The target is a bacterial DUF3363 domain-containing protein, and the sequence used here may be just one domain of it: MRSDGATWLDRRLVHGETADLAPAGFGQQVREAMDQRREHHIEQRDATRNRDGRIFYRRNLLATLREREVARAGAEMAEGKALPFRAAKDGESVSGKFTGTVQITSGKFAIVEKAHEFTLVPWRPVIDRQLGREVMGVVQGGSVSWQLGRQRGLGL

The binder is a helical, 75-residue minibinder that starts as: RRRRRRRRMRRRFRKVFRKAENMDPADALLIFFEEMDEIYNDIEQETDEDEEEIFEDFLEISDKFLDRLEKLKKQ

The site spans the target's helical residues Trp8, Arg11, Arg12, His15, Phe26 and Gln29, the loop from Asp20 to Gly25, and strand and loop residues around Lys108 and Arg124. The binder faces it with its second and third helices. None of these binders was made or tested; all structures and binding effects are predictions. Each step makes replacements in the best design so far and is compared with it.

Q: Does Glu38Leu + Gln45Leu + Glu52Ala + Leu69Met improve predicted binding, or is it a liability?

A: It is a large predicted liability, and the starting design stays. No reliable binding arrangement emerges, so the new contacts are unknown. Binder Gln45 had hydrogen-bonded to the backbone of target Lys108 and Trp123, which a leucine side chain cannot do. That is a plausible cause, though Leu69, against target Phe26, and the two peripheral glutamates change too.

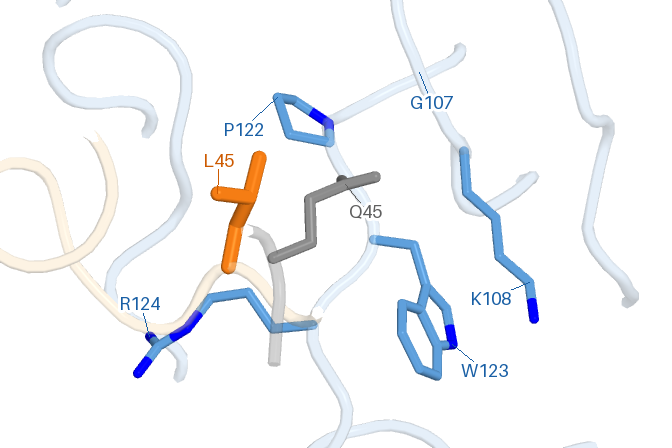
Gln45Leu near target Lys108, Trp123 and Arg124, with the old side chain gray, the new one orange and target residues blue. Dashes in these pictures mark polar contacts in a single prediction; some don't hold up in repeat predictions, and the text doesn't count them.

Q: Could you advise whether Phe55Thr weakens or strengthens the modelled grip?

A: It strengthens the modelled grip greatly and is carried forward. Binder Phe55 lay against target Arg11, Arg12 and His15, whereas threonine only grazes Arg11. Nearby, binder Phe58 now reaches target Arg11, and Leu59 reaches Trp8. The ring may have crowded this polar patch, keeping its neighbors from settling in.

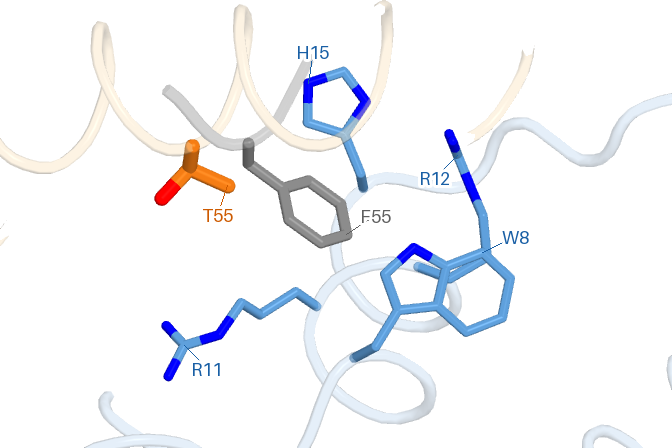
Phe55Thr beside target Arg11, Arg12 and His15.

Q: Say we engineer Leu59Tyr into the binder. Predicted gain, loss, or no real change?

A: A large predicted loss, so Leu59 stays. Leucine fitted against target Trp8, Arg11, Arg12 and His15. Tyrosine hydrogen-bonds to the backbone of Trp8 and Arg12 and reaches Glu17, but gives up the close fit with Trp8 and His15. The new bonds apparently cannot make up for placing a long, rigid ring here.

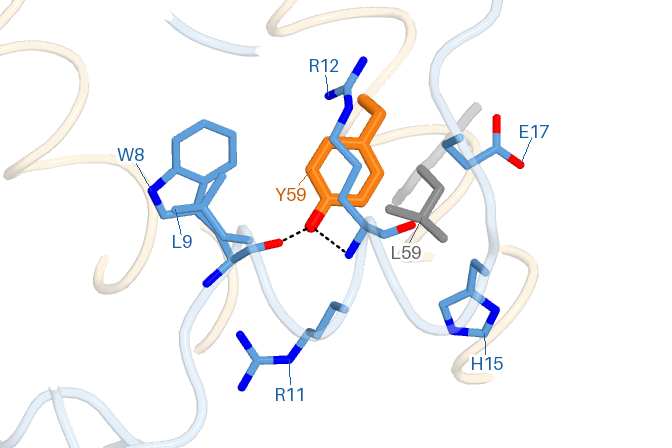
Leu59Tyr among target Trp8, Arg11, Arg12, His15 and Glu17.

Q: What would you expect from Glu70Gln?

A: Expect stronger binding, and the replacement is kept. Both side chains touch target Leu21 and Phe26 and hydrogen-bond to the backbone of Ala22. Glutamine loses touch with Gly27 but adds a bond to the backbone of Asp20. Its neutral amide can donate a hydrogen bond, unlike glutamate's carboxylate, which probably suits this loop's carbonyls.

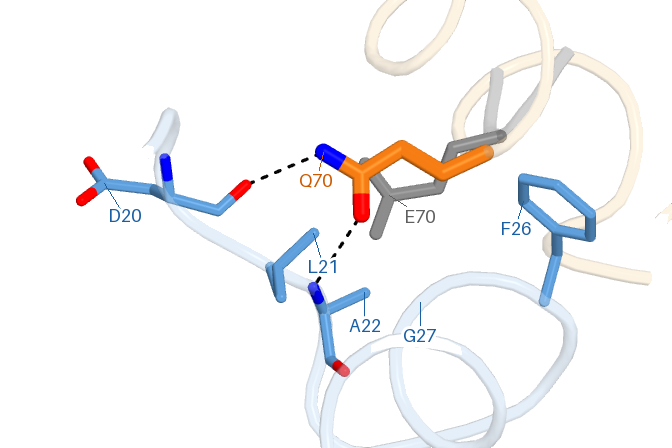
Glu70Gln beside target Asp20, Leu21, Ala22 and Phe26.

Q: True or false: Pro25Asp would cost the binder some predicted binding.

A: False; predicted binding holds about level, and Pro25 stays. Aspartate keeps proline's contact with target Phe26 and adds a hydrogen bond to its backbone. Meanwhile, binder Ala26 loses its backbone bond to target Gln29, so the changes may cancel.

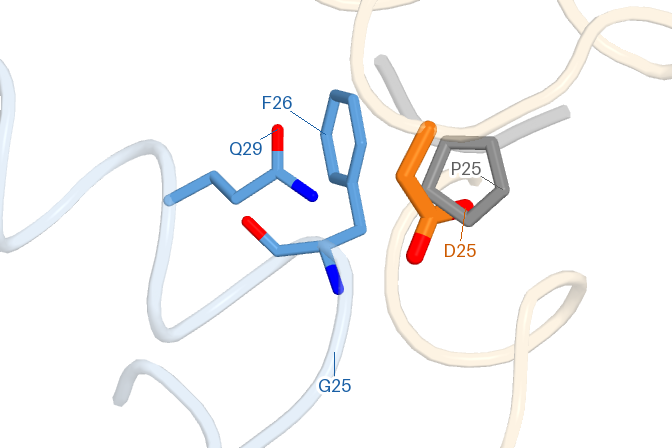
Pro25Asp near target Gly25, Phe26 and Gln29.

Q: Does Tyr40Phe help predicted binding, or is it a liability?

A: Neither; it is predicted to be neutral and is not adopted. Binder Tyr40 lay against target Arg11 and hydrogen-bonded to it. Phenylalanine keeps only the ring contact, suggesting that the hydroxyl contributes little.

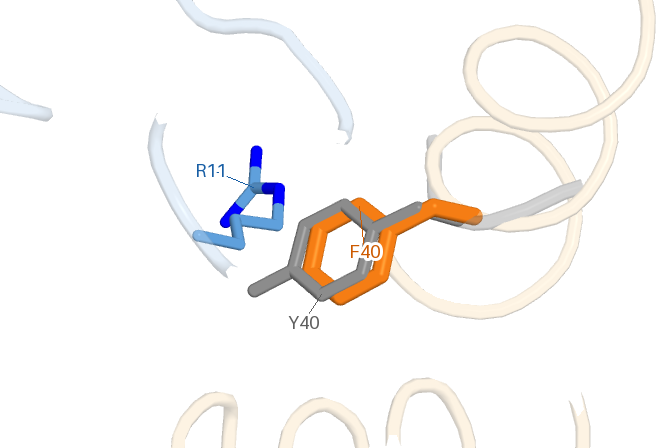
Tyr40Phe next to target Arg11.

Q: Can you tell me whether Lys73Phe loosens or tightens the computed grip?

A: Neither; the computed grip is essentially unchanged, and Lys73 remains. Lysine only skimmed target Gly25 and Phe26, while phenylalanine rests against Phe26. However, binder Pro25 and Ala28 lose contact with that same residue, which may offset the benefit.

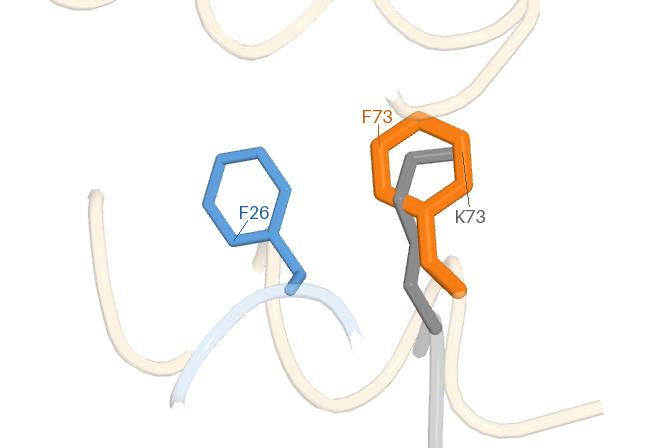
Lys73Phe next to target Phe26.

Q: Say we introduce Ala26Lys + Leu29Ala + Glu49Asp + Lys73Leu. Gain, loss, or no real change in predicted binding?

A: A predicted gain, and all four are carried forward. Binder Lys26 lies along target Gln29, where alanine made a backbone hydrogen bond. Binder Ala29 keeps leucine's contacts with target Phe26 and Gln29 but releases Val30, which binder Phe33 now reaches. Leu73 rests on target Phe26 and forms a backbone-to-backbone hydrogen bond with it. Position 49 has no lasting contact either way. A closer fit around Phe26 is plausible, but no single replacement can be credited.

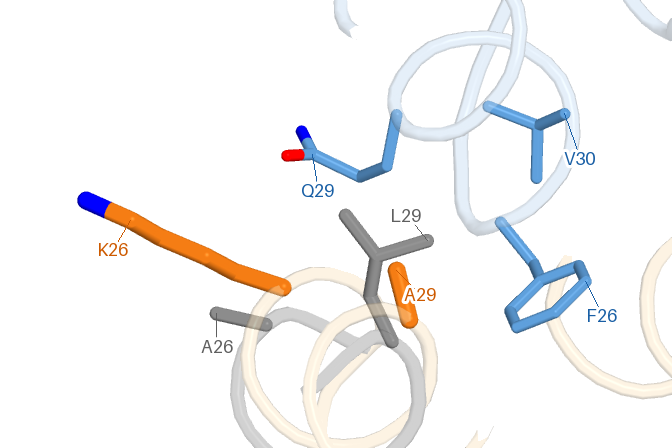
Leu29Ala + Ala26Lys beside target Phe26, Gln29 and Val30.

Q: What would you expect from Pro25Leu + Glu51His + Gln70Met + Lys74Ile?

A: Expect much weaker binding; the set is dropped. Binder Leu25 extends from target Gly25 to Phe26 and Gln29, and position 74 stays marginal. His51 loses glutamate's salt bridge to target Arg66. Met70 touches target Leu21, Phe26 and Gly27 but cannot make glutamine's bonds to the Asp20 and Ala22 backbone. Trading polar bonds for greasy contact may be the problem, though the effects cannot be separated.

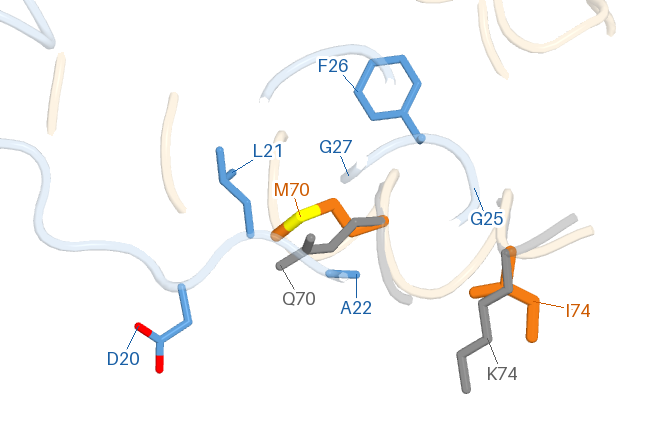
Gln70Met + Lys74Ile near target Asp20, Ala22, Gly25 and Phe26.

Q: True or false: Ala29Pro + Asn41Ser + Glu44Lys + Gln45Ile would reduce predicted binding.

A: True, and by a lot, so none is kept. Binder Ser41 loses asparagine's hydrogen bond to the backbone of target Thr105. Ile45 touches target Trp123 but lacks glutamine's bonds to the Lys108 and Trp123 backbone. Binder positions 44, 45 and 47 all lose their backbone bonds to target Arg124. Pro29 keeps alanine's contacts, though proline can strain a helix. The dismantled hydrogen-bond network is a likely cause, without implicating any one replacement.

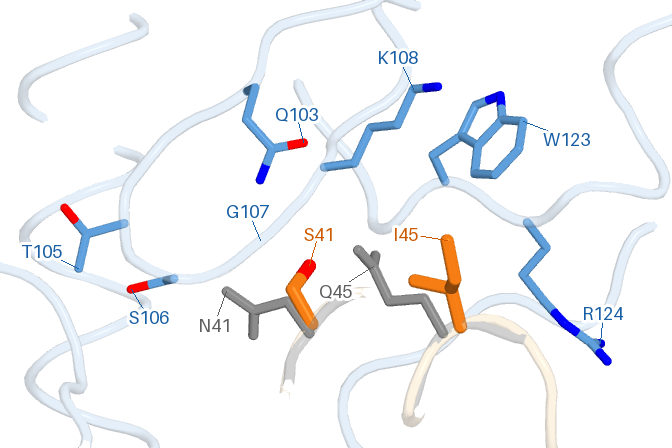
Gln45Ile + Asn41Ser near target Thr105, Lys108, Trp123 and Arg124.

Q: Is Ala29Tyr an improvement in predicted binding, or a liability?

A: A large predicted liability, so Ala29 stays. Tyrosine adds target Met1, Val30 and Ala33 to alanine's contacts with Phe26 and Gln29. Yet binder Lys26, Phe32 and Phe33 lose their contacts with target Gln29, Trp8 and Ala33, respectively. The ring seems to wedge its neighbors away.

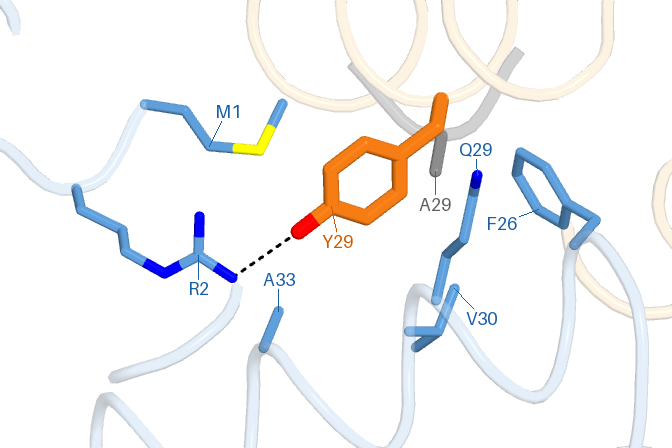
Ala29Tyr among target Met1, Phe26, Gln29, Val30 and Ala33.

Q: Could you advise whether Thr47Trp weakens or strengthens the predicted hold?

A: Neither; the predicted hold is about the same, and Thr47 is retained. The backbone of this binder loop residue hydrogen-bonded to target Arg124, while tryptophan makes no persistent contact. That particular bond appears dispensable.

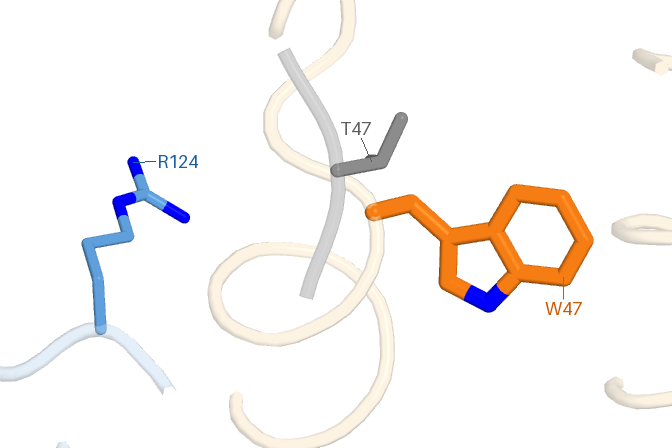
Thr47Trp near target Arg124.

Q: Say we make Ala29Met + Glu44Asn + Asp63Thr + Gln75Ser. Predicted gain, loss, or no real change?

A: A predicted loss, and the set is discarded. Binder Met29 adds contact with target Val30, and Asn44 loses the backbone bond to target Arg124. Thr63 makes a hydrogen bond to target Arg12 in place of aspartate's salt bridge. Position 75 still only brushes target Gly25. Weaker ties to the arginines or extra bulk at position 29 could each contribute.

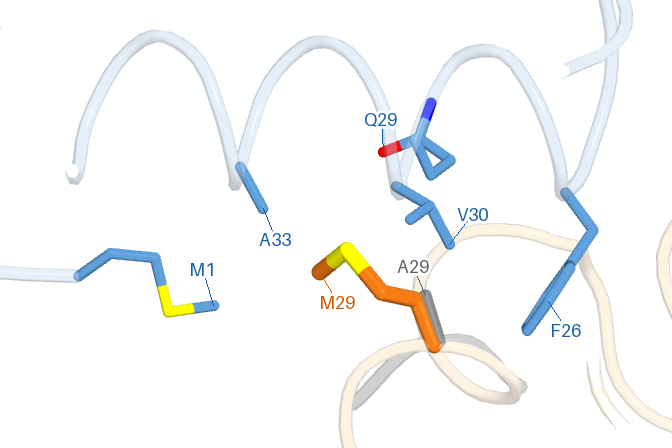
Ala29Met beside target Phe26, Gln29 and Val30.

Q: What would you expect from Lys26Tyr?

A: Expect roughly unchanged binding; Lys26 stays. Lysine and tyrosine both lie against target Gln29, so this contact seems to need neither a positive charge nor a ring.

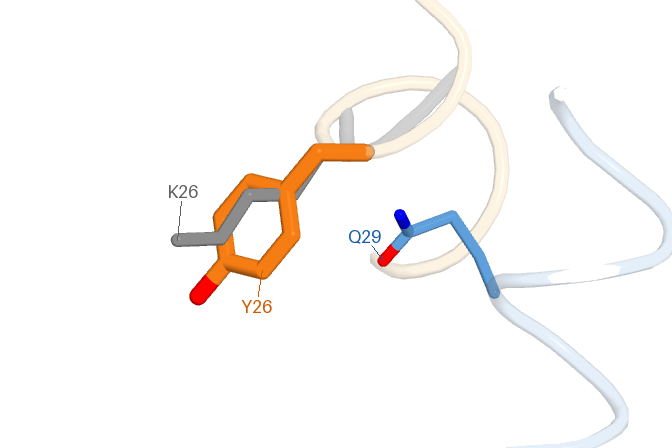
Lys26Tyr next to target Gln29.

Q: True or false: Tyr40Glu would give up some predicted binding.

A: True, predicted binding falls, and Tyr40 stays. Glutamate keeps contact with target Arg11 and even forms a salt bridge to it, but binder Phe58 loses its contact with that arginine. Since phenylalanine was tolerated at position 40, a flat aromatic face probably serves Arg11 better than an opposite charge does.

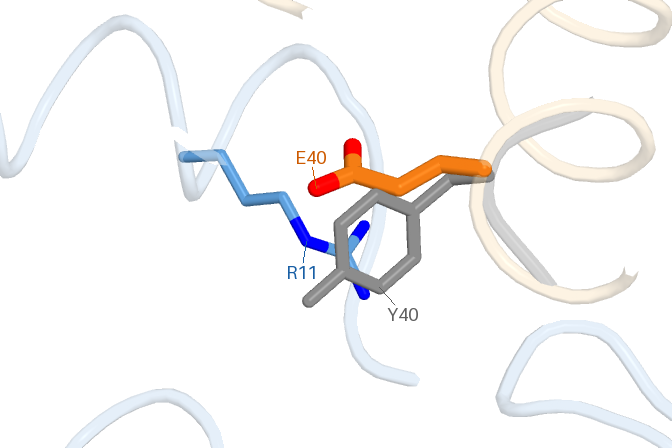
Tyr40Glu next to target Arg11.

Q: Does Ala29Trp improve modelled binding, or hinder it?

A: It hinders modelled binding severely and is rejected. Beyond alanine's partners, tryptophan reaches target Trp8, Leu9, Val30 and Ala33. Binder Phe33 loses contact with Val30 and Ala33, and distant Gln45 loses its backbone bond to target Arg124. As with tyrosine, the large ring appears to take space that Phe33 needs.

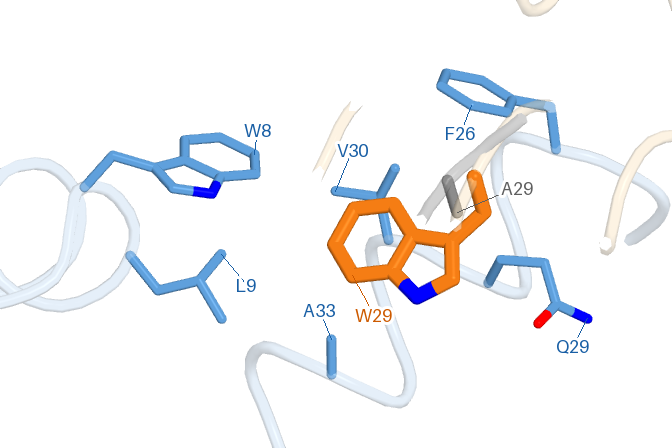
Ala29Trp among target Trp8, Leu9, Phe26, Val30 and Ala33.

Q: Can you tell me whether Gln75Tyr weakens or strengthens the predicted grip?

A: Neither; the predicted grip hardly changes, and Gln75 stays. Both side chains merely skim target Gly25 from the binder's tip, which probably leaves a ring little to engage.

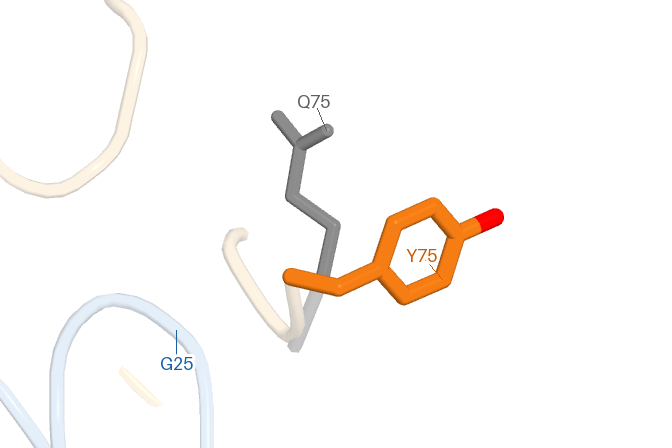
Gln75Tyr near target Gly25.

The best design overall carries Ala26Lys + Leu29Ala + Glu49Asp + Phe55Thr + Glu70Gln + Lys73Leu. It is predicted to bind far better than the starting design, with a confidently modelled interface.

Its sequence is: RRRRRRRRMRRRFRKVFRKAENMDPKDAALIFFEEMDEIYNDIEQETDDDEEEITEDFLEISDKFLDRLQKLLKQ

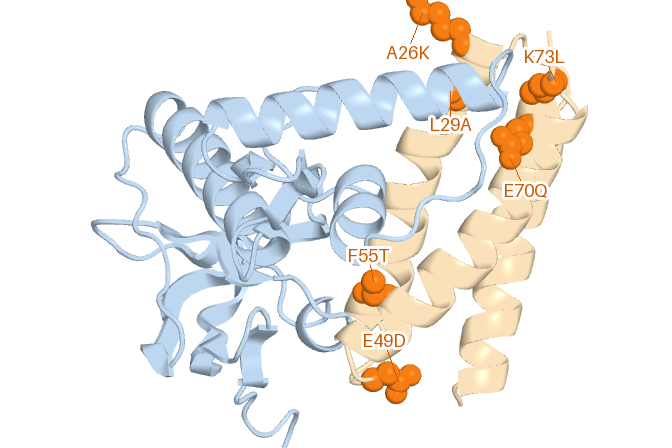
The final complex, with the target pale blue, the binder pale orange and side chains that differ from the start as orange spheres.

The predictions favor a binder that covers target Trp8 and Phe26 with well-fitted nonpolar side chains. Binder Phe32, Phe33, Met36, Phe58 and Leu66 surround Trp8, while Ala28, Ala29, Leu69 and Leu73 meet Phe26. Along the target's Arg11, Arg12 and His15, they favor an aromatic ring at binder position 40, a small threonine at 55 and leucine at 59.

Polar anchors complete the modelled interface. Glutamine is favored over glutamate at binder position 70, where it bonds to the target's loop backbone. Binder Asn41 and Gln45 also bond to target backbone, while Asp48, Glu51 and Asp63 pair with target Arg124, Arg66 and Arg12. These five look worth preserving, although none was changed alone.

The predictions argue against large rings at binder positions 29, 55 and 59, and against glutamate at 40, even where they bring extra contacts or bonds. Positions 25, 26, 47, 73 and 75 tolerate the single replacements tried, with no predicted gain.